# Design review: an antibody Fv against a plant SUI1 homolog

The target is a flowering-plant homolog of the protein translation factor SUI1.

Target sequence: MSDLDIQIPTAFDPFSEANAGDSGAAAGSKDYVHVRIQQRNGRKSLTTVQGLKKEFSYNKILKDLKKEFCCNGTVVQDPELGQVIQLQGDQRKNVSNFLVQAGIVKKEHIKIHGF

Starting Fv: VH: EVQLQQSGAELVKPGASVKLSCTASGFSRRIKLVHWVKQRPEQGLEWIGRIIVLLDITKYDPKFQGKATITADTSSNTAYLQLSSLTSEDTAVYYCARLLDEDYWGQGTTLTVSS VL: DIVLTQSQKFMSTSVGDRVSVTCKASQNVGSYLAWYQQKPGQSPKALIYSASSRQSGVPDRFTGSGSGTDFTLTISNVQSEDLAEYFCQQSYSDVYTFGGGTKLEIK

In silico complex, binder last:
Amino acid sequence: MSDLDIQIPTAFDPFSEANAGDSGAAAGSKDYVHVRIQQRNGRKSLTTVQGLKKEFSYNKILKDLKKEFCCNGTVVQDPELGQVIQLQGDQRKNVSNFLVQAGIVKKEHIKIHGF
Amino acid sequence: EVQLQQSGAELVKPGASVKLSCTASGFSRRIKLVHWVKQRPEQGLEWIGRIIVLLDITKYDPKFQGKATITADTSSNTAYLQLSSLTSEDTAVYYCARLLDEDYWGQGTTLTVSS
Amino acid sequence: DIVLTQSQKFMSTSVGDRVSVTCKASQNVGSYLAWYQQKPGQSPKALIYSASSRQSGVPDRFTGSGSGTDFTLTISNVQSEDLAEYFCQQSYSDVYTFGGGTKLEIK
């Protein structure tokens, strides 16, 4: 009722139109992985990856990402978001493709922001 | 082109174990995700399970829990399917594959369990 | 496990016809459904993923439709090389399942 199925068809964060199958407020399929770009003042941008399953080894994933893309990166702990992978540069396409190809995230459960 | 090369046909006795292999070659040289599929003429295709190679995380259809063990060796770029306590029900063609939009299948390995 | 039912086990048609292969899921799988073709003596090959997206190199005469529980693979202008078995497959669950298959005979 007041928890509306409002779909926001923008490049904003939480666009969830992919839930079109059952419009009866099926909330259980909202575990998205978010891939964002963060501009820094006078510095190269960062790509952030948020929402990977907690049981996954973020350090193993990061190690392979750094090797695959030849970039710097780190895992940071965010008070609200949990562990977040940060990669130097705009790696949004590269990391999204890697995570899907590795079976770490389903293609339909990854959202790329800022495109 | 990517190819999944599977080991040759096997003829084994009931009660034994067998280990089938699947080696990736071609431009995408690192295996990342491998599915195993069983096919019997009257039973169609049955998904056995898959491995997320980087994380060494497996998932199986409950029907194959205790029967099948999926492993991978990144140094040889090879995934394995081990089948234990073989019976005539295990006589089938076994495929390794990438499924969905990446769609690569091995040529299949015929396993015959006969006394 | 999510059961996928292909009620038509065998179908016979002629070149140039339009045929539809159906698949029913035991629960809502959204659009997480693929269609595979297996020609005699060959490994399976994906035709459709995400219910309606055509795999690269697949002719336009293959069309996937449906969502939720009811899905259809439509083959328009059937050709002799379409002699094959067709399987649906869901990827909604972490445990994938295939339909029982539909064998299509031509001529």
């Amino acid at each position: 009722m007041s928890d509306l199925d409002i779909q926001i068809p923008t490049a904003f964060d939480p666009f969830s139109e992919a839930n079109a199958g059952d419009s009866g407020a099926a909330a259980g399929s909202k575990d998205y992985v978010h891939v964002r770009i963060q501009q820094r003042n006078g510095r190269k941008s960062l790509t952030t990856v948020q929402g990977l399953k907690k049981e996954f080894s973020y350090n193993k994933i990061l190690k392979d990402l750094k090797k695959e893309f030849c970039c710097n990166g780190t895992v940071v702990q965010d008070p609200e978001l949990g562990q977040v992978i940060q990669l130097q540069g705009d790696q949004r396409k590269n990391v999204s493709n890697f995570l899907v190809q590795a079976g770490i995230v389903k293609k339909e459960h990854i959202k790329i922001h800022g495109f | 082109e990517v190819q999944l090369q599977q080991s040759g046909a096997e003829l084994v006795k009931p009660g034994a174990s067998v280990k089938l292999s699947c080696t990736a070659s071609g431009f995408s040289r690192r295996i990342k995700l491998v599915h195993w599929v069983k096919q019997r003429p009257e039973q169609g295709l049955e998904w056995i399970g898959r491995i997320i190679v980087l994380l060494d995380i497996t998932k199986y259809d409950p029907k194959f829990q205790g029967k099948a063990t999926i492993t991978a060796d990144t140094s040889s770029n090879t995934a394995y399917l081990q089948l234990s306590s073989l019976t005539s029900e295990d006589t089938a063609v076994y495929y390794c594959a990438r499924l969905l939009d990446e769609d690569y299948w091995g040529q299949g390995t015929t396993l015959t369990v006969s006394s | 496990d999510i059961v996928l039912t292909q009620s038509q086990k065998f179908m016979s048609t002629s070149v140039g016809d339009r045929v539809s292969v159906t698949c029913k899921a035991s629960q809502n799988v959204g659009s997480y459904l693929a269609w595979y073709q297996q020609k005699p003596g060959q490994s399976p090959k994906a035709l459709i993923y995400s219910a309606s997206s055509r795999q690269s190199g697949v002719p336009d005469r293959f069309t996937g439709s449906g969502s939720g529980t009811d899905f259809t693979l439509t083959i328009s202008n059937v050709q002799s090389e379409d002699l094959a078995e067709y399987f649906c497959q869901q990827s909604y669950s972490d445990v994938y399942t295939f339909g029982g298959g539909t064998k299509l005979e031509i001529k």

The site spans helices and loops in two target segments, F56 to E68 and F98 to H109. It combines nonpolar residues, including F56, I61 and I104, with charged ones, including D64, E68, K106, K107 and E108.

Numbering is sequential along each chain. Binder residues are marked VH or VL, and unmarked residues are the target's. Each trial modifies the template, meaning the best design so far. All structures and binding effects here come from computation, not measurement.

## 1. VH 33 and VL 32

With L to R at VH position 33 and Y to W at VL position 32, predicted binding drops sharply. In the template, VH L33 rests against G103, while VL Y32 touches E108 and hydrogen-bonds to H109. The variant has no reliable pose. Either larger side chain could crowd the interface, but their effects cannot be separated.

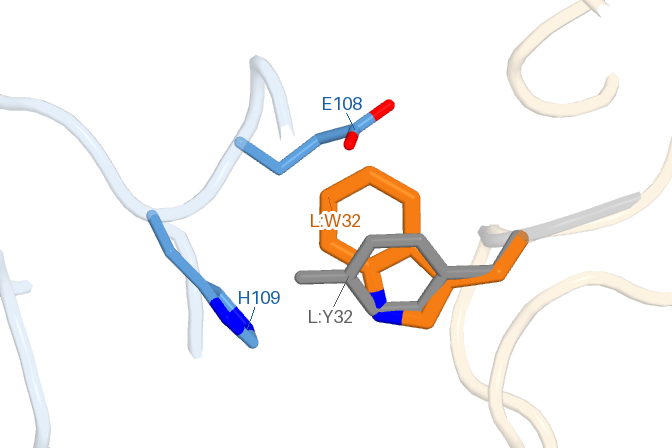
Y to W at VL position 32, overlaid on the template pose near E108 and H109, with the old side chain gray, the new orange and target residues blue. Dashes in these pictures mark polar contacts in a single prediction; the text follows the consensus of the predictions, so the two can differ.

## 2. VH 54 and 101

L to R at VH position 54 with D to N at VH position 101 is predicted to make a much looser binder. VH L54 contacts I61, D64 and F98, and VH D101 forms a salt bridge with K107. The variant cannot be placed with confidence. Burying a charge, losing the salt bridge, or both may be responsible.

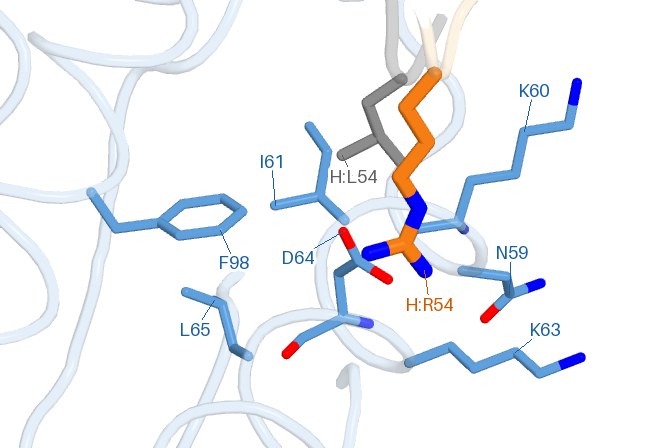
L to R at VH position 54, overlaid on the template pose near I61, D64 and F98.

## 3. VH 54

For L to T at VH position 54, predicted affinity is higher than the template's. VH T54 keeps the I61 and D64 contacts, exchanges F98 for I104, and hydrogen-bonds to D64. Threonine's methyl and hydroxyl plausibly suit this boundary between nonpolar and acidic surfaces.

The pose also shifts: VH L33 reaches A102, while VH R30 loses its D64 salt bridge and approaches K67. This variant becomes the template.

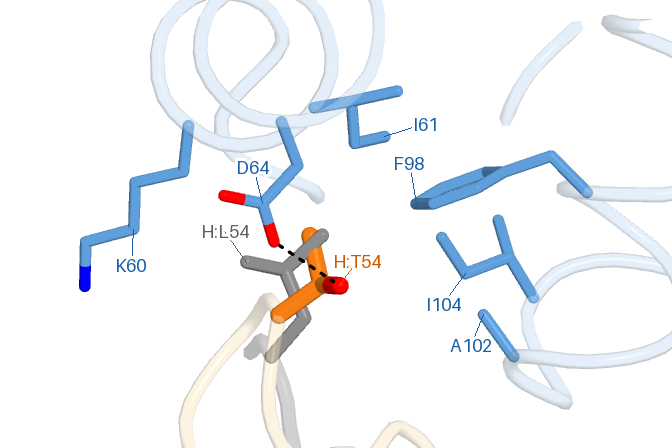
L to T at VH position 54, with I61, D64, F98 and I104.

## 4. VL 28 and 91

If N to D at VL position 28 and S to D at VL position 91 are introduced, the target is expected to find the Fv a tighter partner. VL D91 keeps the backbone hydrogen bond to K106 and adds a salt bridge, although VL Y92 loses its backbone bond to that lysine. VL position 28 makes no stable contact in either form, so the new charge pair is the likelier cause, though it is not isolated. Both substitutions carry forward.

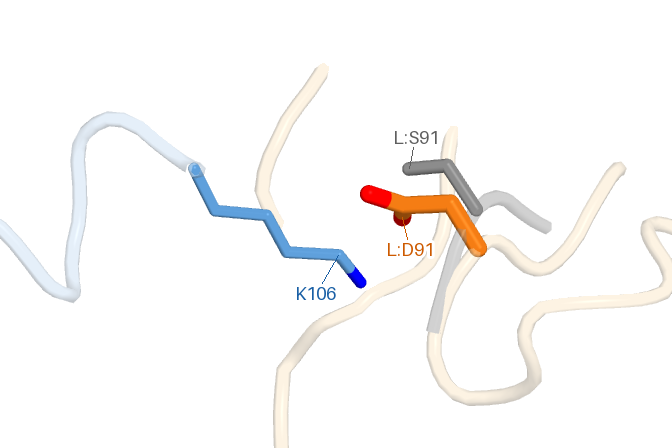
S to D at VL position 91, with K106.

## 5. VH 30

In predicted binding, the variant with R to Q at VH position 30 is impaired. VH R30 lies near the like-charged K67, which glutamine only grazes. Removing that repulsion might be expected to help, so these contacts do not explain the loss. Attraction to E68, the arginine's partner in the starting design, may matter more. The template keeps arginine.

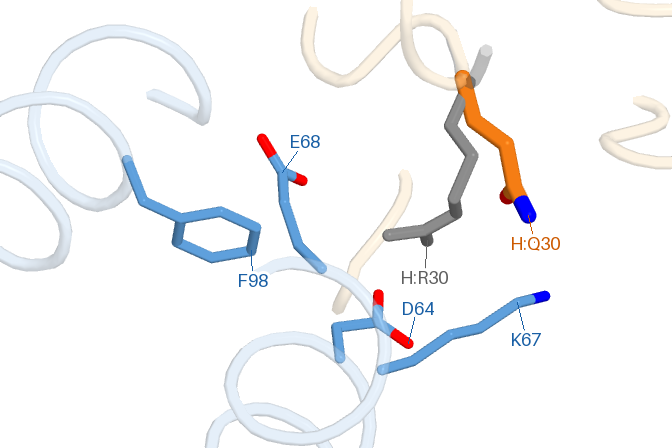
R to Q at VH position 30, with D64, K67 and E68.

## 6. VH 54

The verdict on T to Q at VH position 54 is much worse predicted binding. Threonine fits against I61 and I104 while bonding to D64, whereas glutamine yields no dependable pose. Glutamine can also form hydrogen bonds, but its longer polar side chain probably fits this partly nonpolar spot poorly.

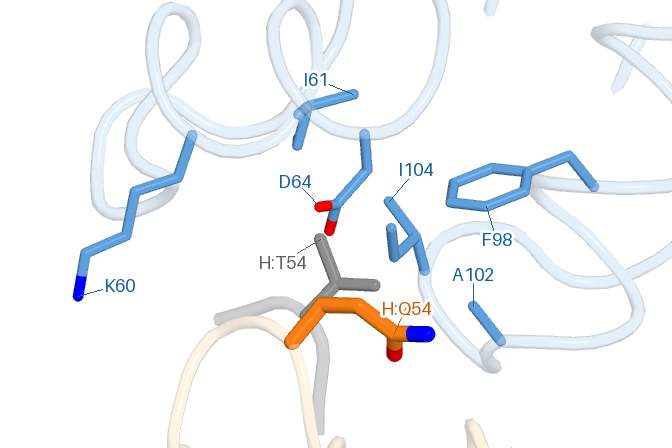
T to Q at VH position 54, with I61, D64 and I104.

## 7. VH 55 and 57

With L to N at VH position 55 and I to D at VH position 57, computed binding falls steeply. VH L55 covers F56, S57, I61 and I104, and VH I57 also leans on F56. No trustworthy pose emerges. Polar replacements probably leave this hydrophobic patch poorly covered, though neither is tested alone.

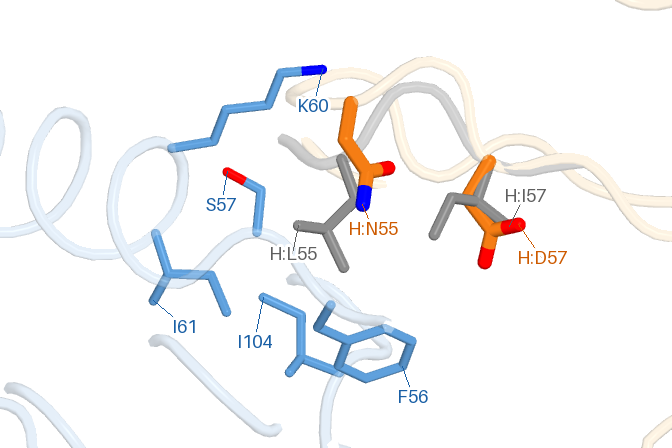
L to N at VH position 55 and I to D at VH position 57, overlaid on the template pose near F56, I61 and I104.

## 8. VH 30 and 54

R to K at VH position 30 with T to L at VH position 54 is predicted to loosen binding. VH K30 makes no lasting contact, where arginine lies near K67. VH L54 regains F98 but gives up I104 and the D64 hydrogen bond.

Elsewhere, VL D94 gains a salt bridge with K53, but VH K32 loses one with E68, VH L33 leaves A102, and VH L55 leaves S57. The result agrees with trial 3, although the lysine may contribute.

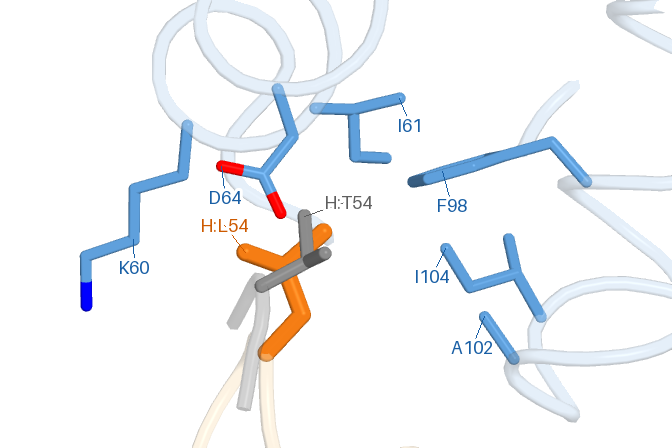
T to L at VH position 54, with I61, D64, F98 and I104.

## 9. VH 55 and 98

For L to I at VH position 55 with R to V at VH position 98, modelled affinity is far lower. The template has VH L55 on the hydrophobic patch and VH R98 hydrogen-bonded to the Q101 backbone, while the variant's pose is unresolved. Valine's side chain cannot make that bond, and isoleucine branches differently from leucine. Either could account for the loss.

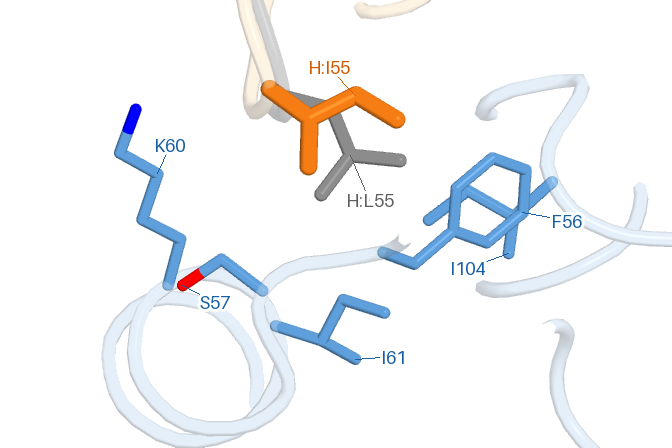
L to I at VH position 55, overlaid on the template pose near F56, I61 and I104.

## 10. VH 54 and 98

If T to Q at VH position 54 and R to K at VH position 98 are combined, the Fv is expected to be a far looser partner. The original residues hydrogen-bond to D64 and Q101, respectively, and their replacements cannot be reliably located. Glutamine alone causes a large loss in trial 6, so this says little about lysine.

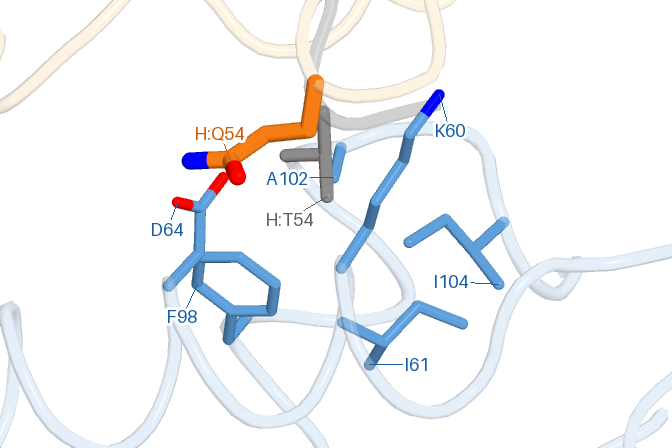
T to Q at VH position 54, overlaid on the template pose near I61, D64 and I104.

## 11. VL 49 and 50

In predicted binding, the variant with Y to Q at VL position 49 and S to R at VL position 50 is improved. VL S50 hydrogen-bonds to E108, whereas VL R50 lies against it and forms a salt bridge, which may outweigh repulsion from nearby K106. VL position 49, in the framework, has no consistent contact before or after, but an indirect contribution remains possible.

At Q101, VH R98 gains a hydrogen bond and VH L100 makes contact as VH E102 loses it. Both substitutions enter the template.

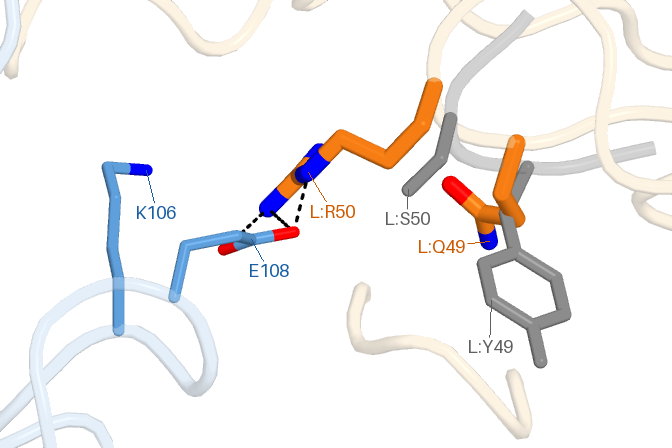
S to R at VL position 50 and Y to Q at VL position 49, with K106 and E108.

## 12. VH 33

The upshot of L to V at VH position 33 is much worse predicted binding. Leucine lies over A102 and G103, while valine gives no credible pose. These small target residues offer little side chain to meet, so valine may fall short. The result with arginine in trial 1, though confounded, hints that length alone is insufficient.

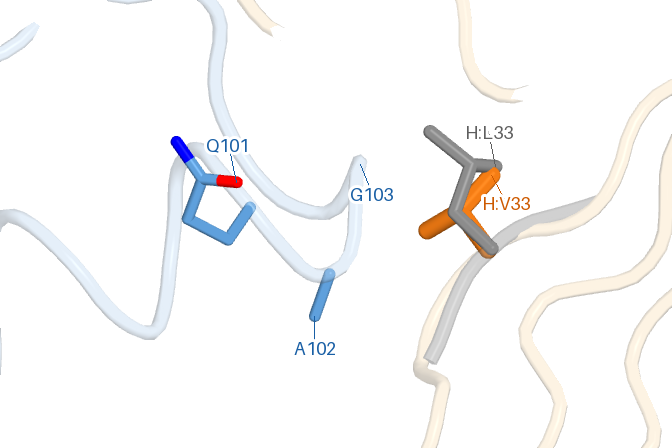
L to V at VH position 33, overlaid on the template pose near Q101, A102 and G103.

## 13. VH 52

With I to S at VH position 52, predicted binding goes down sharply. VH I52 sits against G103, and the serine variant has no well-defined placement. Because glycine lacks a side chain, the binder probably has to supply the nonpolar bulk here.

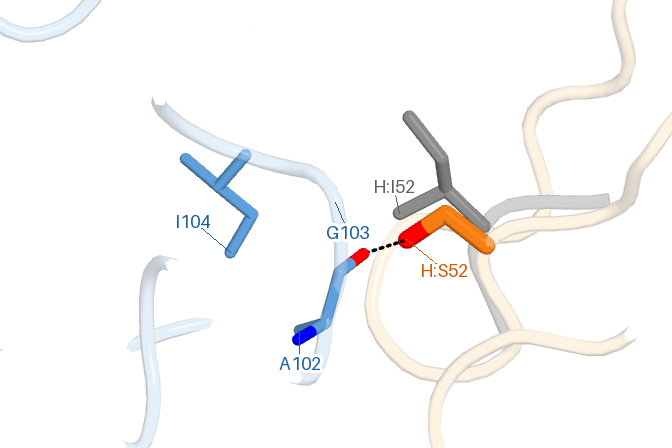
I to S at VH position 52, with A102, G103 and I104.

## 14. VH 55

L to F at VH position 55 is predicted to make a far looser binder. Leucine nestles among F56, S57, I61 and I104, but phenylalanine produces no convincing pose. Hydrophobicity alone appears insufficient, and the rigid ring may be too large for the space.

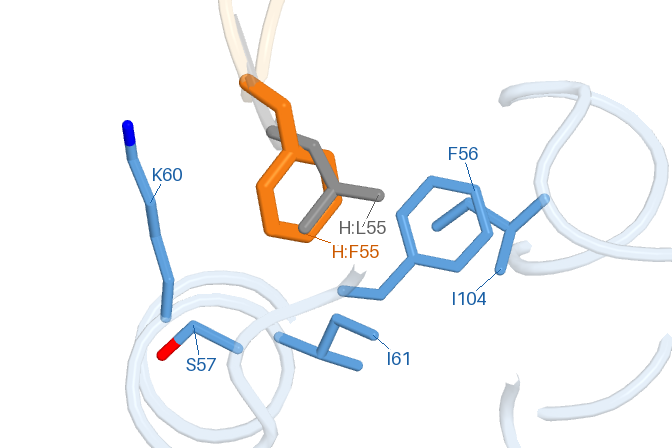
L to F at VH position 55, with F56, S57, I61 and I104.

## 15. VH 100

For L to I at VH position 100, computed affinity is similar to the template's. Leucine touches Q101 and isoleucine makes no persistent contact, which suggests that this packing contributes little. The template keeps leucine.

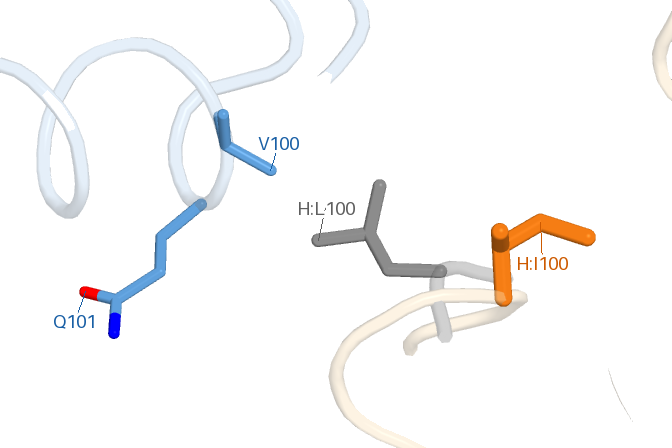
L to I at VH position 100, with target V100 and Q101.

## 16. VL 50 and 91

If R to S at VL position 50 and D to S at VL position 91 restore the starting serines, the Fv is expected to be a looser partner. Hydrogen bonds still link these positions to E108 and K106, but both salt bridges disappear, and VH R98 loses a hydrogen bond to Q101. Renewed contacts from VL Y32 to E108 and VL Y92 to K106 apparently do not compensate. Since VL D28 and VL Q49 remain, the result supports the two charged residues jointly, without apportioning credit.

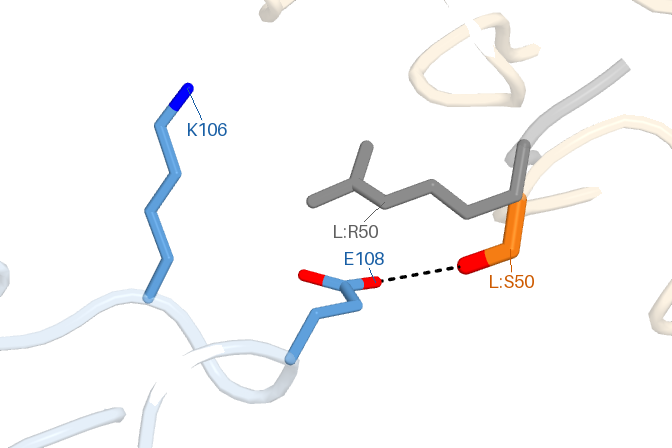
R to S at VL position 50, with K106 and E108.

## The resulting design

The best design is the trial 11 template, predicted to bind far better than the start, with a confidently modelled interface. It carries VH T54, VL D28, VL Q49, VL R50 and VL D91.

Final Fv: VH: EVQLQQSGAELVKPGASVKLSCTASGFSRRIKLVHWVKQRPEQGLEWIGRIIVTLDITKYDPKFQGKATITADTSSNTAYLQLSSLTSEDTAVYYCARLLDEDYWGQGTTLTVSS VL: DIVLTQSQKFMSTSVGDRVSVTCKASQDVGSYLAWYQQKPGQSPKALIQRASSRQSGVPDRFTGSGSGTDFTLTISNVQSEDLAEYFCQQDYSDVYTFGGGTKLEIK

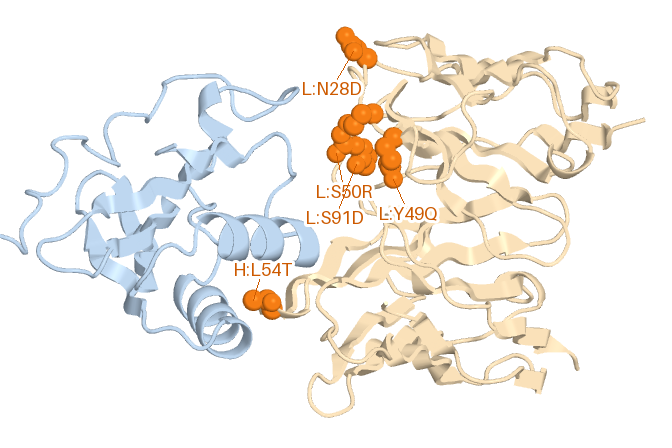
The final complex, with the target pale blue, the binder pale orange and side chains that differ from the start as orange spheres.

## What this target wants

The predictions favor a closely fitted aliphatic core: VH L33 and VH I52 over G103, and VH L55 against F56, I61 and I104, with VH I57 alongside. At VH position 54, they favor compact threonine, which both packs and hydrogen-bonds to D64.

Around that core, they favor complementary charges: VL D91 for K106, VL R50 for E108, and VH R30 near E68. The modelled interface also pairs VH K32 with E68, VH D101 with K107 and VH R98 with Q101, though no trial isolates these contacts. VH position 100 accepts either leucine or isoleucine.

The predictions argue against shrinking VH L33 or VH I52, placing glutamine at VH position 54 or phenylalanine at VH position 55, making the contacts with F56 polar, or removing the VL salt bridges together.